Fitting an antibody to a bacterial nucleotidyltransferase domain

How can a binder cover exposed hydrophobic side chains while accommodating the charged groups among them? This site on a bacterial polymerase beta nucleotidyltransferase domain-containing protein mixes leucines, prolines and a tryptophan with arginines and aspartates, which are costly to shield from water without a partner. The binder is an antibody Fv. All structures and binding outcomes here come from computation, not experiment.

Target sequence: MTMPNMPTLASELVQQIVDLVVQTCDPEKIVLFGSRARGTNKPDSDIDLFVVVKEASEPEWERSRPIDEALWPLRIPVDTQVVVRTPAEIEEWKGASLALETKALREGKVLYERQR

Starting antibody: VH: QVQLVQSGAEVKKPGASVKVSCKASGYTFTLAYYNWVRQAPGQGLEWMGDINPRKGKTQYDKKFQGRVTMTRDTSISTAYMELSRLRSDDTAVYYCARDSWNDGIVNFMDVWGQGTTVTVSS VL: DIQMTQSPSFLSASVGDRVTITCRASQGIRNFLAWYQQKPEKAPKRLIYAASNLASGVPSRFSGSGSGTEFTLTISSLQPEDFATYYCQQQFGPPMTFGQGTKLEIK

The two are predicted to dock like this:
Amino acid sequence: MTMPNMPTLASELVQQIVDLVVQTCDPEKIVLFGSRARGTNKPDSDIDLFVVVKEASEPEWERSRPIDEALWPLRIPVDTQVVVRTPAEIEEWKGASLALETKALREGKVLYERQR
Amino acid sequence: QVQLVQSGAEVKKPGASVKVSCKASGYTFTLAYYNWVRQAPGQGLEWMGDINPRKGKTQYDKKFQGRVTMTRDTSISTAYMELSRLRSDDTAVYYCARDSWNDGIVNFMDVWGQGTTVTVSS
Amino acid sequence: DIQMTQSPSFLSASVGDRVTITCRASQGIRNFLAWYQQKPEKAPKRLIYAASNLASGVPSRFSGSGSGTEFTLTISSLQPEDFATYYCQQQFGPPMTFGQGTKLEIK
Repeated sequence: MTMPNMPTLASELVQQIVDLVVQTCDPEKIVLFGSRARGTNKPDSDIDLFVVVKEASEPEWERSRPIDEALWPLRIPVDTQVVVRTPAEIEEWKGASLALETKALREGKVLYERQR
Repeated sequence: QVQLVQSGAEVKKPGASVKVSCKASGYTFTLAYYNWVRQAPGQGLEWMGDINPRKGKTQYDKKFQGRVTMTRDTSISTAYMELSRLRSDDTAVYYCARDSWNDGIVNFMDVWGQGTTVTVSS
Repeated sequence: DIQMTQSPSFLSASVGDRVTITCRASQGIRNFLAWYQQKPEKAPKRLIYAASNLASGVPSRFSGSGSGTEFTLTISSLQPEDFATYYCQQQFGPPMTFGQGTKLEIK
């Protein structure tokens, strides 16, 4: 019996996503956000991922492509939205309550954080 | 109960086309991928392609590119595979199989249709 | 395309035997590998997914192992109902190719 509004992806899928993302870009942190993190999701809701990388040389809009390609074999039928940011970019928007970065970090569920 | 029920057997002449249907029941049709796999008499399984029914996005094995079209009608929870310019070596049983989505679990080809025999002879 | 090669193509064994079937991919596919059982005139039935996970309702005598390019299906104690043809399939990238099959018969 599954409780309504549980912000769940199956733990096996979460682990597969984490493993593939870590292998692809060696992130500092991976955060699930959006409706699935809030527990307001429906079965067809997007999977929204916020990925923190130490450094990035690519423009923001190109960073997700390697991750999207790495996740493809999972054959997830709903949309997966991946946003990749650096700590400097996160700091730039820290005070803006409507910024994507602020919402993801405030409302998100941490799936992975580098041990140091 | 989760089922995929396919259309009945077909006999075709070389050069004709065949369209096989696969009707889903017992789950939300659009929370799955639908694969088409064929098996010639006495032979192994051959993946032909798939469709994501949410947007109708398809991908096909190169072997069938240009001859196969996979479609769906979400209003009746049905996937279709049409193969054109049939040859005798297209004689096979054609299966549909779903990759289901259940609370974040992807179940690759977890449910198969019963198969549709297509015979191509002169 | 990723080619999947099964061995052996044909296997004869007795009830109670331990049976091993192998599958080799022409390139790395991580754990995106499934095993299927097919009996005559029936649709295939999935046994194993993600290389090593037992599908719901499949007896525990079936197990899968491997990653990368080498994979194994094991039946720990063969039963009369296990006579069938077995297929591996890679699900790493299209086309989602099957191995050529292994026909398992009773000695």

Residues are numbered sequentially along each chain, not by an antibody scheme. Each trial makes one substitution in the parent sequence, meaning the best design so far, and is compared with it.

Trial 1. Heavy-chain Trp101, in CDR-H3, lies against target Leu13, Ile47, Ile76, Pro77 and Val78 and hydrogen-bonds to the Pro43 backbone. What does W101Y do?

Prediction: Computed binding goes down. The variant cannot be placed reliably on the target, but tyrosine probably cannot reproduce the indole's combination of broad packing and a well-aimed hydrogen bond.

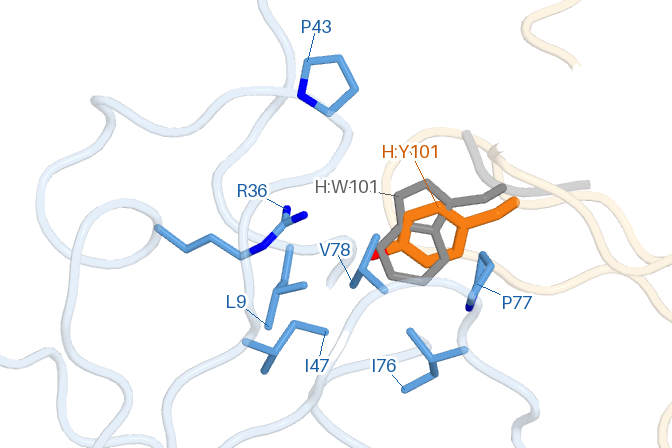
Heavy-chain W101Y, with the old side chain in gray, the new one in orange, and target residues including Pro43, Ile76 and Val78 in blue. Throughout, dashed lines are the polar contacts of just the one model drawn; the text counts only contacts that most of the models share.

Trial 2. Heavy-chain Arg54, in CDR-H2, only grazes target Asp44, Pro77, Val78 and Asp79. How does R54K fare?

Prediction: Computed binding is about the same, and arginine stays. Lysine forms a salt bridge with target Asp79, whose benefit may be offset by the cost of shedding water.

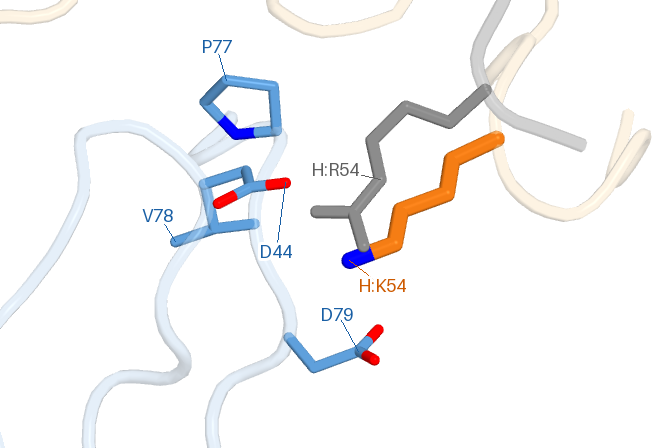
Heavy-chain R54K beside target Asp44, Pro77, Val78 and Asp79.

Trial 3. Heavy-chain Tyr33, in CDR-H1, rests on target Arg75 and Pro77. What happens when Y33F removes its hydroxyl?

Prediction: The substitution is computed to be neutral and is not kept. Phenylalanine covers the same residues, suggesting that the hydroxyl adds little. New contacts elsewhere, from heavy-chain Arg54 and Val106, bring no net gain.

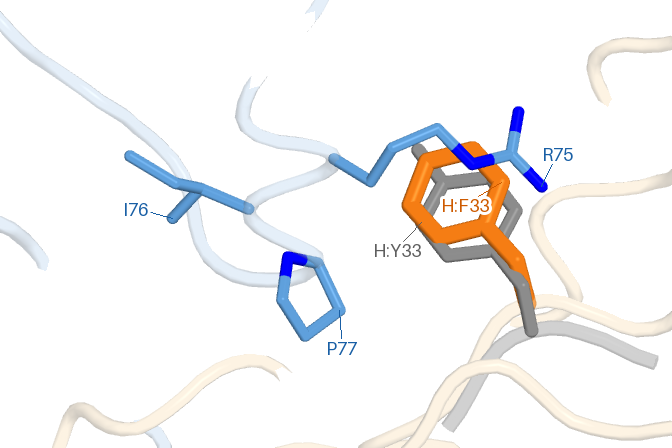
Heavy-chain Y33F with target Arg75, Ile76 and Pro77.

Trial 4. Heavy-chain Arg54 sits loosely beside target Asp44 and Asp79. What follows if R54D reverses its charge?

Prediction: This is computed to be unfavorable. No dependable binding arrangement emerges, so repulsion between the new carboxylate and the target aspartates is only a likely explanation.

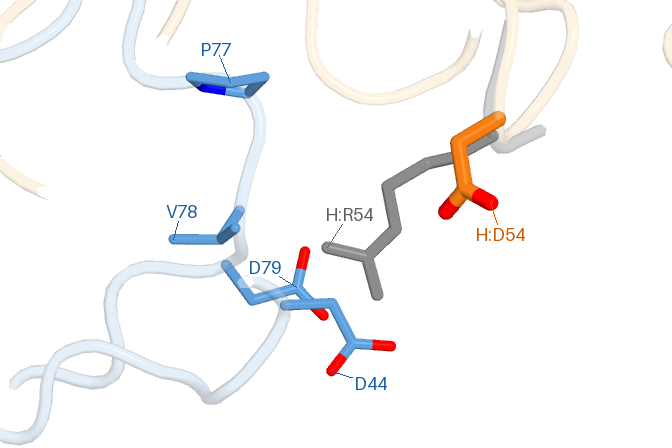
Heavy-chain R54D near target Asp44 and Asp79.

Trial 5. Heavy-chain Lys55, in CDR-H2, makes marginal contact with target Asp79. What is the effect of K55R?

Prediction: Computed binding hardly moves, and lysine remains. Arginine pairs with target Asp79, and heavy-chain Arg54 hydrogen-bonds to the backbone of target Asp44. Water may compete well for these polar groups.

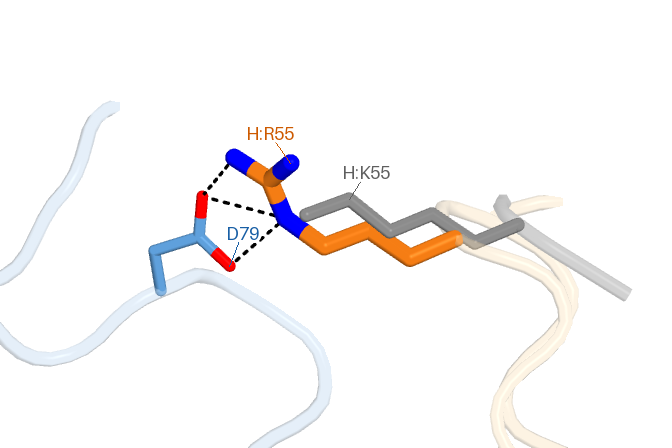
Heavy-chain K55R with target Asp79.

Trial 6. Heavy-chain Ala32, in CDR-H1, just brushes target Pro77. What comes of enlarging it with A32L?

Prediction: Computed binding goes down sharply, and the complex cannot be modelled with confidence. Leucine may crowd its surroundings and distort the loop, although no contacts are available to confirm this.

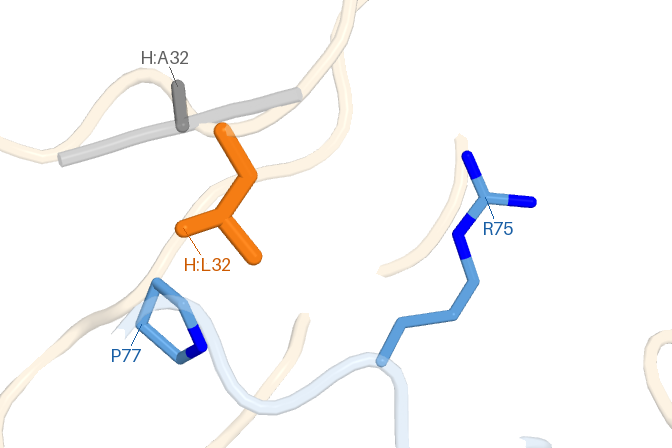
Heavy-chain A32L near target Arg75 and Pro77.

Trial 7. Heavy-chain Ile105, in CDR-H3, leans on target Ala10. How does the smaller, polar side chain of I105S compare?

Prediction: Computed binding goes up, and I105S enters the parent sequence. Serine scarcely reaches Ala10, but heavy-chain Gly104 now forms a backbone-to-backbone hydrogen bond with that residue. Removing bulk may let the main chains meet, outweighing a lost hydrogen bond between light-chain Asn53 and target Glu12.

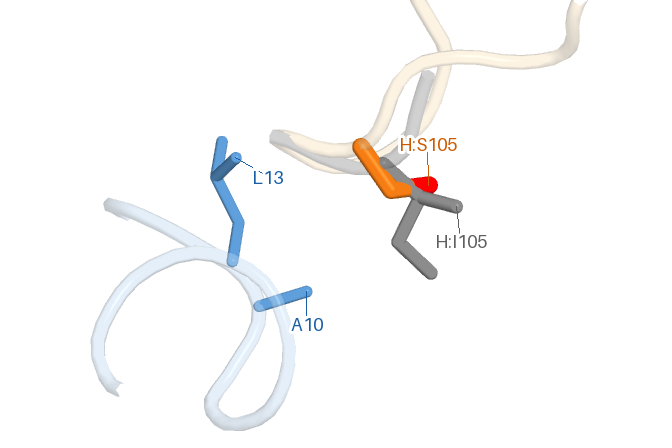
Heavy-chain I105S with target Ala10 and Leu13.

Trial 8. Light-chain Gln91, in CDR-L3, has only slight contact with target Pro73. What does Q91Y do?

Prediction: It is computed to be favorable and is carried forward. Tyrosine also only skims Pro73, so direct contact does not explain the gain. Light-chain Arg30 and Asn53 now hydrogen-bond to target Gln23 and Glu12, respectively, suggesting that the ring helps seat the light chain.

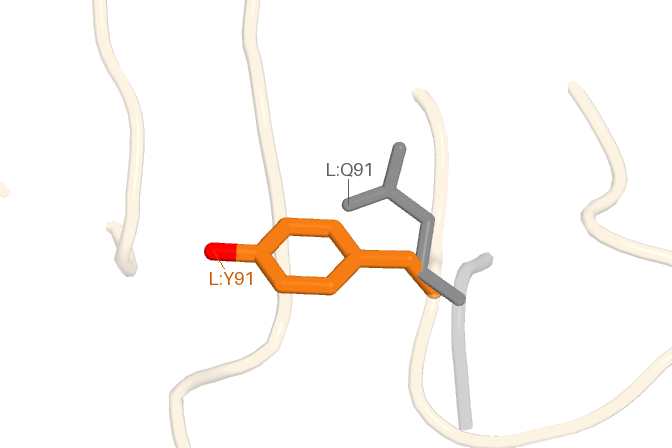
Light-chain Q91Y, with no target residue close enough to be drawn.

Trial 9. Heavy-chain Trp101 now nestles among target Leu9, Leu13, Ile76, Pro77 and Val78, still bonded to the Pro43 backbone. How does W101F fare?

Prediction: The substitution is computed to be unfavorable. Phenylalanine keeps Ile76, Pro77 and Val78 but loses the leucines and the hydrogen bond. Together with W101Y, this suggests that the site rewards the indole's size and NH group beyond mere aromaticity.

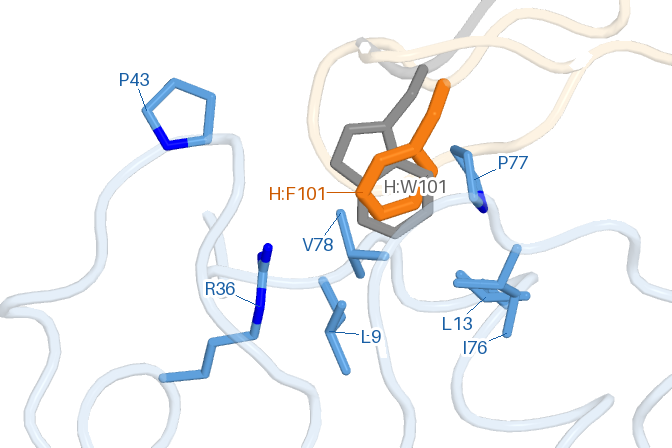
Heavy-chain W101F among target Leu9, Leu13, Pro43, Ile76, Pro77 and Val78.

Trial 10. Heavy-chain Tyr33 still lies across target Arg75 and Pro77. What happens when Y33Q exchanges its ring for an amide?

Prediction: Computed binding goes up by a large margin, and Y33Q joins the parent sequence. Glutamine keeps the Pro77 contact and hydrogen-bonds to the Arg75 backbone, which neither aromatic residue does and which plausibly explains the gain. In the light chain, Tyr91 settles onto target Pro73, while Arg30 loses target Leu20 and Asn53 loses target Glu12.

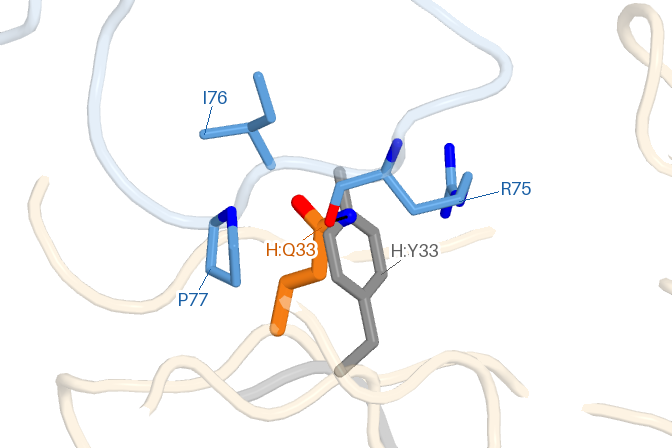
Heavy-chain Y33Q with target Arg75, Ile76 and Pro77.

Trial 11. Heavy-chain Arg54 now contacts target Asp44 and forms a salt bridge with Asp79. What follows when R54G removes the side chain?

Prediction: Computed binding is essentially unchanged, so the parent sequence stands. Glycine makes no persistent target contact, implying that the salt bridge contributes little overall.

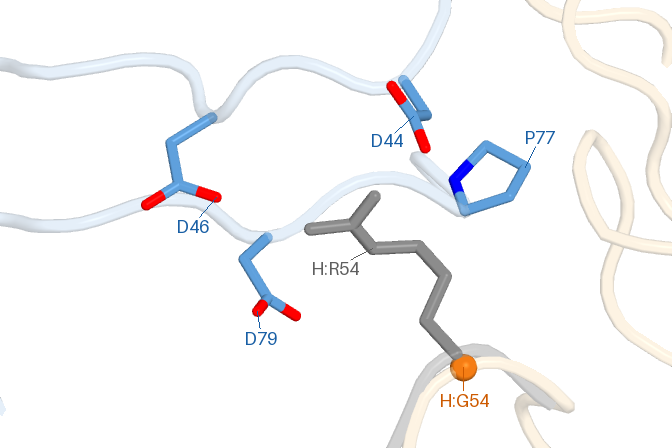
Heavy-chain R54G near target Asp44, Asp46, Pro77 and Asp79.

Trial 12. Heavy-chain Asp50, in CDR-H2, forms a salt bridge with target Arg75. What is the effect of lengthening it with D50E?

Prediction: The change is computed to be neutral, and aspartate stays. Glutamate preserves the bridge, and heavy-chain Gln59 gains a hydrogen bond to target Trp72. Either length apparently puts the charge within reach.

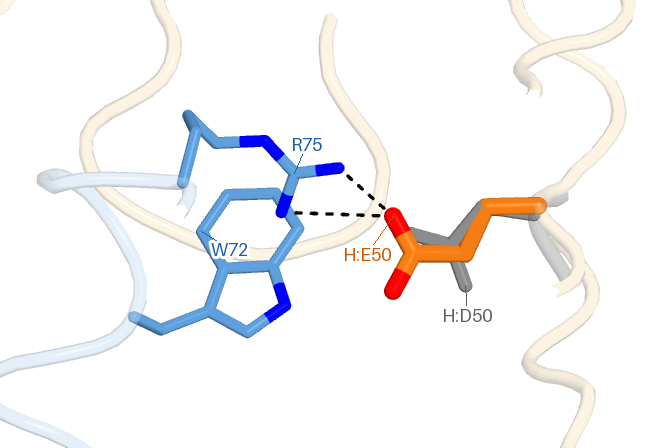
Heavy-chain D50E with target Trp72 and Arg75.

Trial 13. Light-chain Met96, in CDR-L3, fits against target Trp72 and Arg75. How does M96W compare?

Prediction: It is computed to be strongly unfavorable. The new tryptophan retains Arg75 but loses Trp72. A bulky, rigid ring probably fits poorly where flexible methionine can adapt.

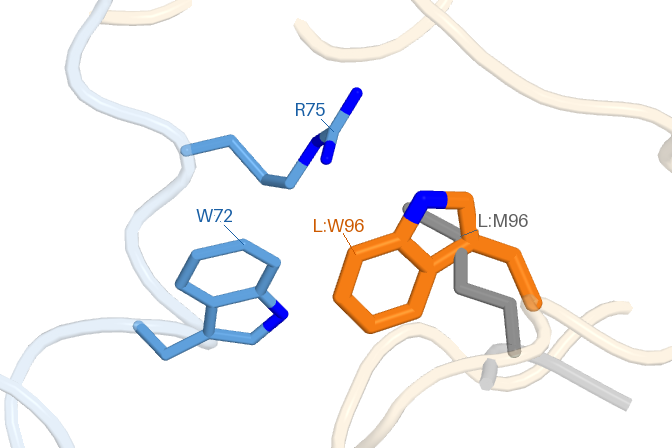
Light-chain M96W beside target Trp72 and Arg75.

Trial 14. Light-chain Tyr91 now rests against target Pro73. What does Y91T do?

Prediction: Computed binding goes down steeply. Threonine only grazes target Trp72 and Pro73, and a new contact between heavy-chain Asp103 and target Pro7 does not compensate. The ring seems to fill space that neither threonine nor glutamine fills as well.

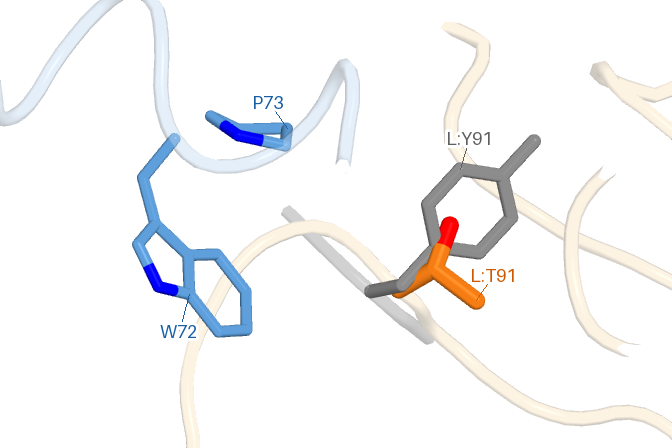
Light-chain Y91T with target Trp72 and Pro73.

Trial 15. Heavy-chain Arg54 lies against target Asp44 and pairs with Asp79. What comes of the short, uncharged replacement R54T?

Prediction: Computed binding stays about level, and the substitution is not adopted. Threonine has no lasting contact with the target. As with glycine, the positive charge appears dispensable.

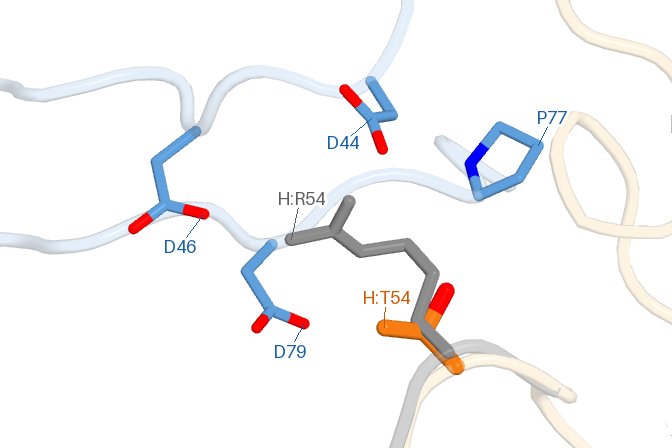
Heavy-chain R54T near target Asp44, Asp46, Pro77 and Asp79.

Trial 16. Light-chain Phe32, in CDR-L1, covers target Leu20, Pro73 and Leu74. How does F32E fare?

Prediction: This is computed to be highly unfavorable. Glutamate leaves that patch and merely brushes target Gln16. Light-chain Arg30, Tyr91 and Pro94 lose their contacts with target Gln23, Pro73 and Trp72, respectively, although heavy-chain Lys57 reaches Trp72. A carboxylate likely suits this nonpolar surface so poorly that neighboring loops shift too.

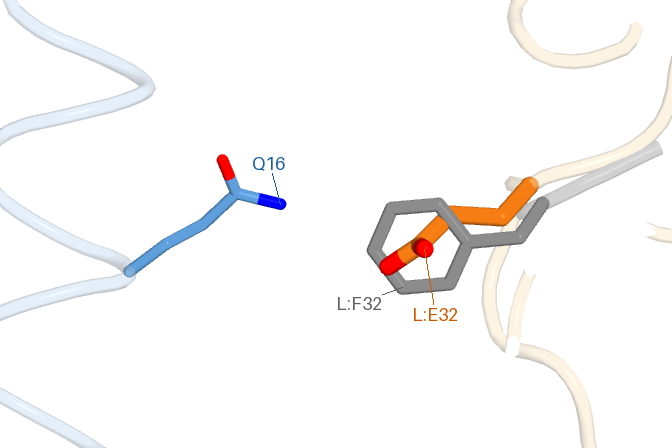
Light-chain F32E with target Gln16, the old binder overlaid on the new pose.

The best design combines heavy-chain Y33Q/I105S with light-chain Q91Y. Its computed binding is far better than that of the starting antibody, and its interface is modelled with confidence.

Final antibody: VH: QVQLVQSGAEVKKPGASVKVSCKASGYTFTLAQYNWVRQAPGQGLEWMGDINPRKGKTQYDKKFQGRVTMTRDTSISTAYMELSRLRSDDTAVYYCARDSWNDGSVNFMDVWGQGTTVTVSS VL: DIQMTQSPSFLSASVGDRVTITCRASQGIRNFLAWYQQKPEKAPKRLIYAASNLASGVPSRFSGSGSGTEFTLTISSLQPEDFATYYCQQYFGPPMTFGQGTKLEIK

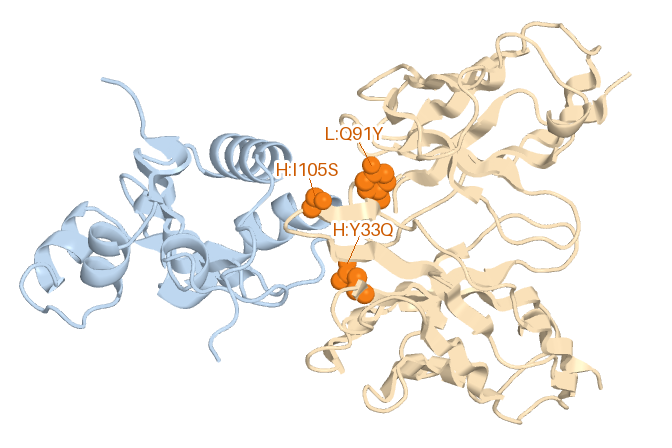
The final complex, with the target in pale blue, the binder in pale orange and side chains that differ from the start as orange spheres.

The predictions favor a binder that surrounds target Arg75 with complementary groups. Heavy-chain Asp50 and Asp99 supply negative charge, with glutamate also accepted at position 50, and heavy-chain Asn35 adds a hydrogen bond. Heavy-chain Val106 and Phe108 and light-chain Met96 provide nonpolar packing around it.

They also favor aromatic cover for the neighboring hydrophobic surfaces: tryptophan at heavy-chain 101, phenylalanine at light-chain 32 and tyrosine at light-chain 91. The target's backbone offers further grip, reached by glutamine at heavy-chain 33 and, apparently helped by a small serine at 105, by heavy-chain Gly104. Salt bridges from heavy-chain 54 and 55 to target Asp79 add little to computed binding.

The changes predicted to be worth avoiding are a smaller ring at heavy-chain 101, extra bulk at heavy-chain 32 or light-chain 96, loss of the ring at light-chain 91, and negative charge at heavy-chain 54 or light-chain 32.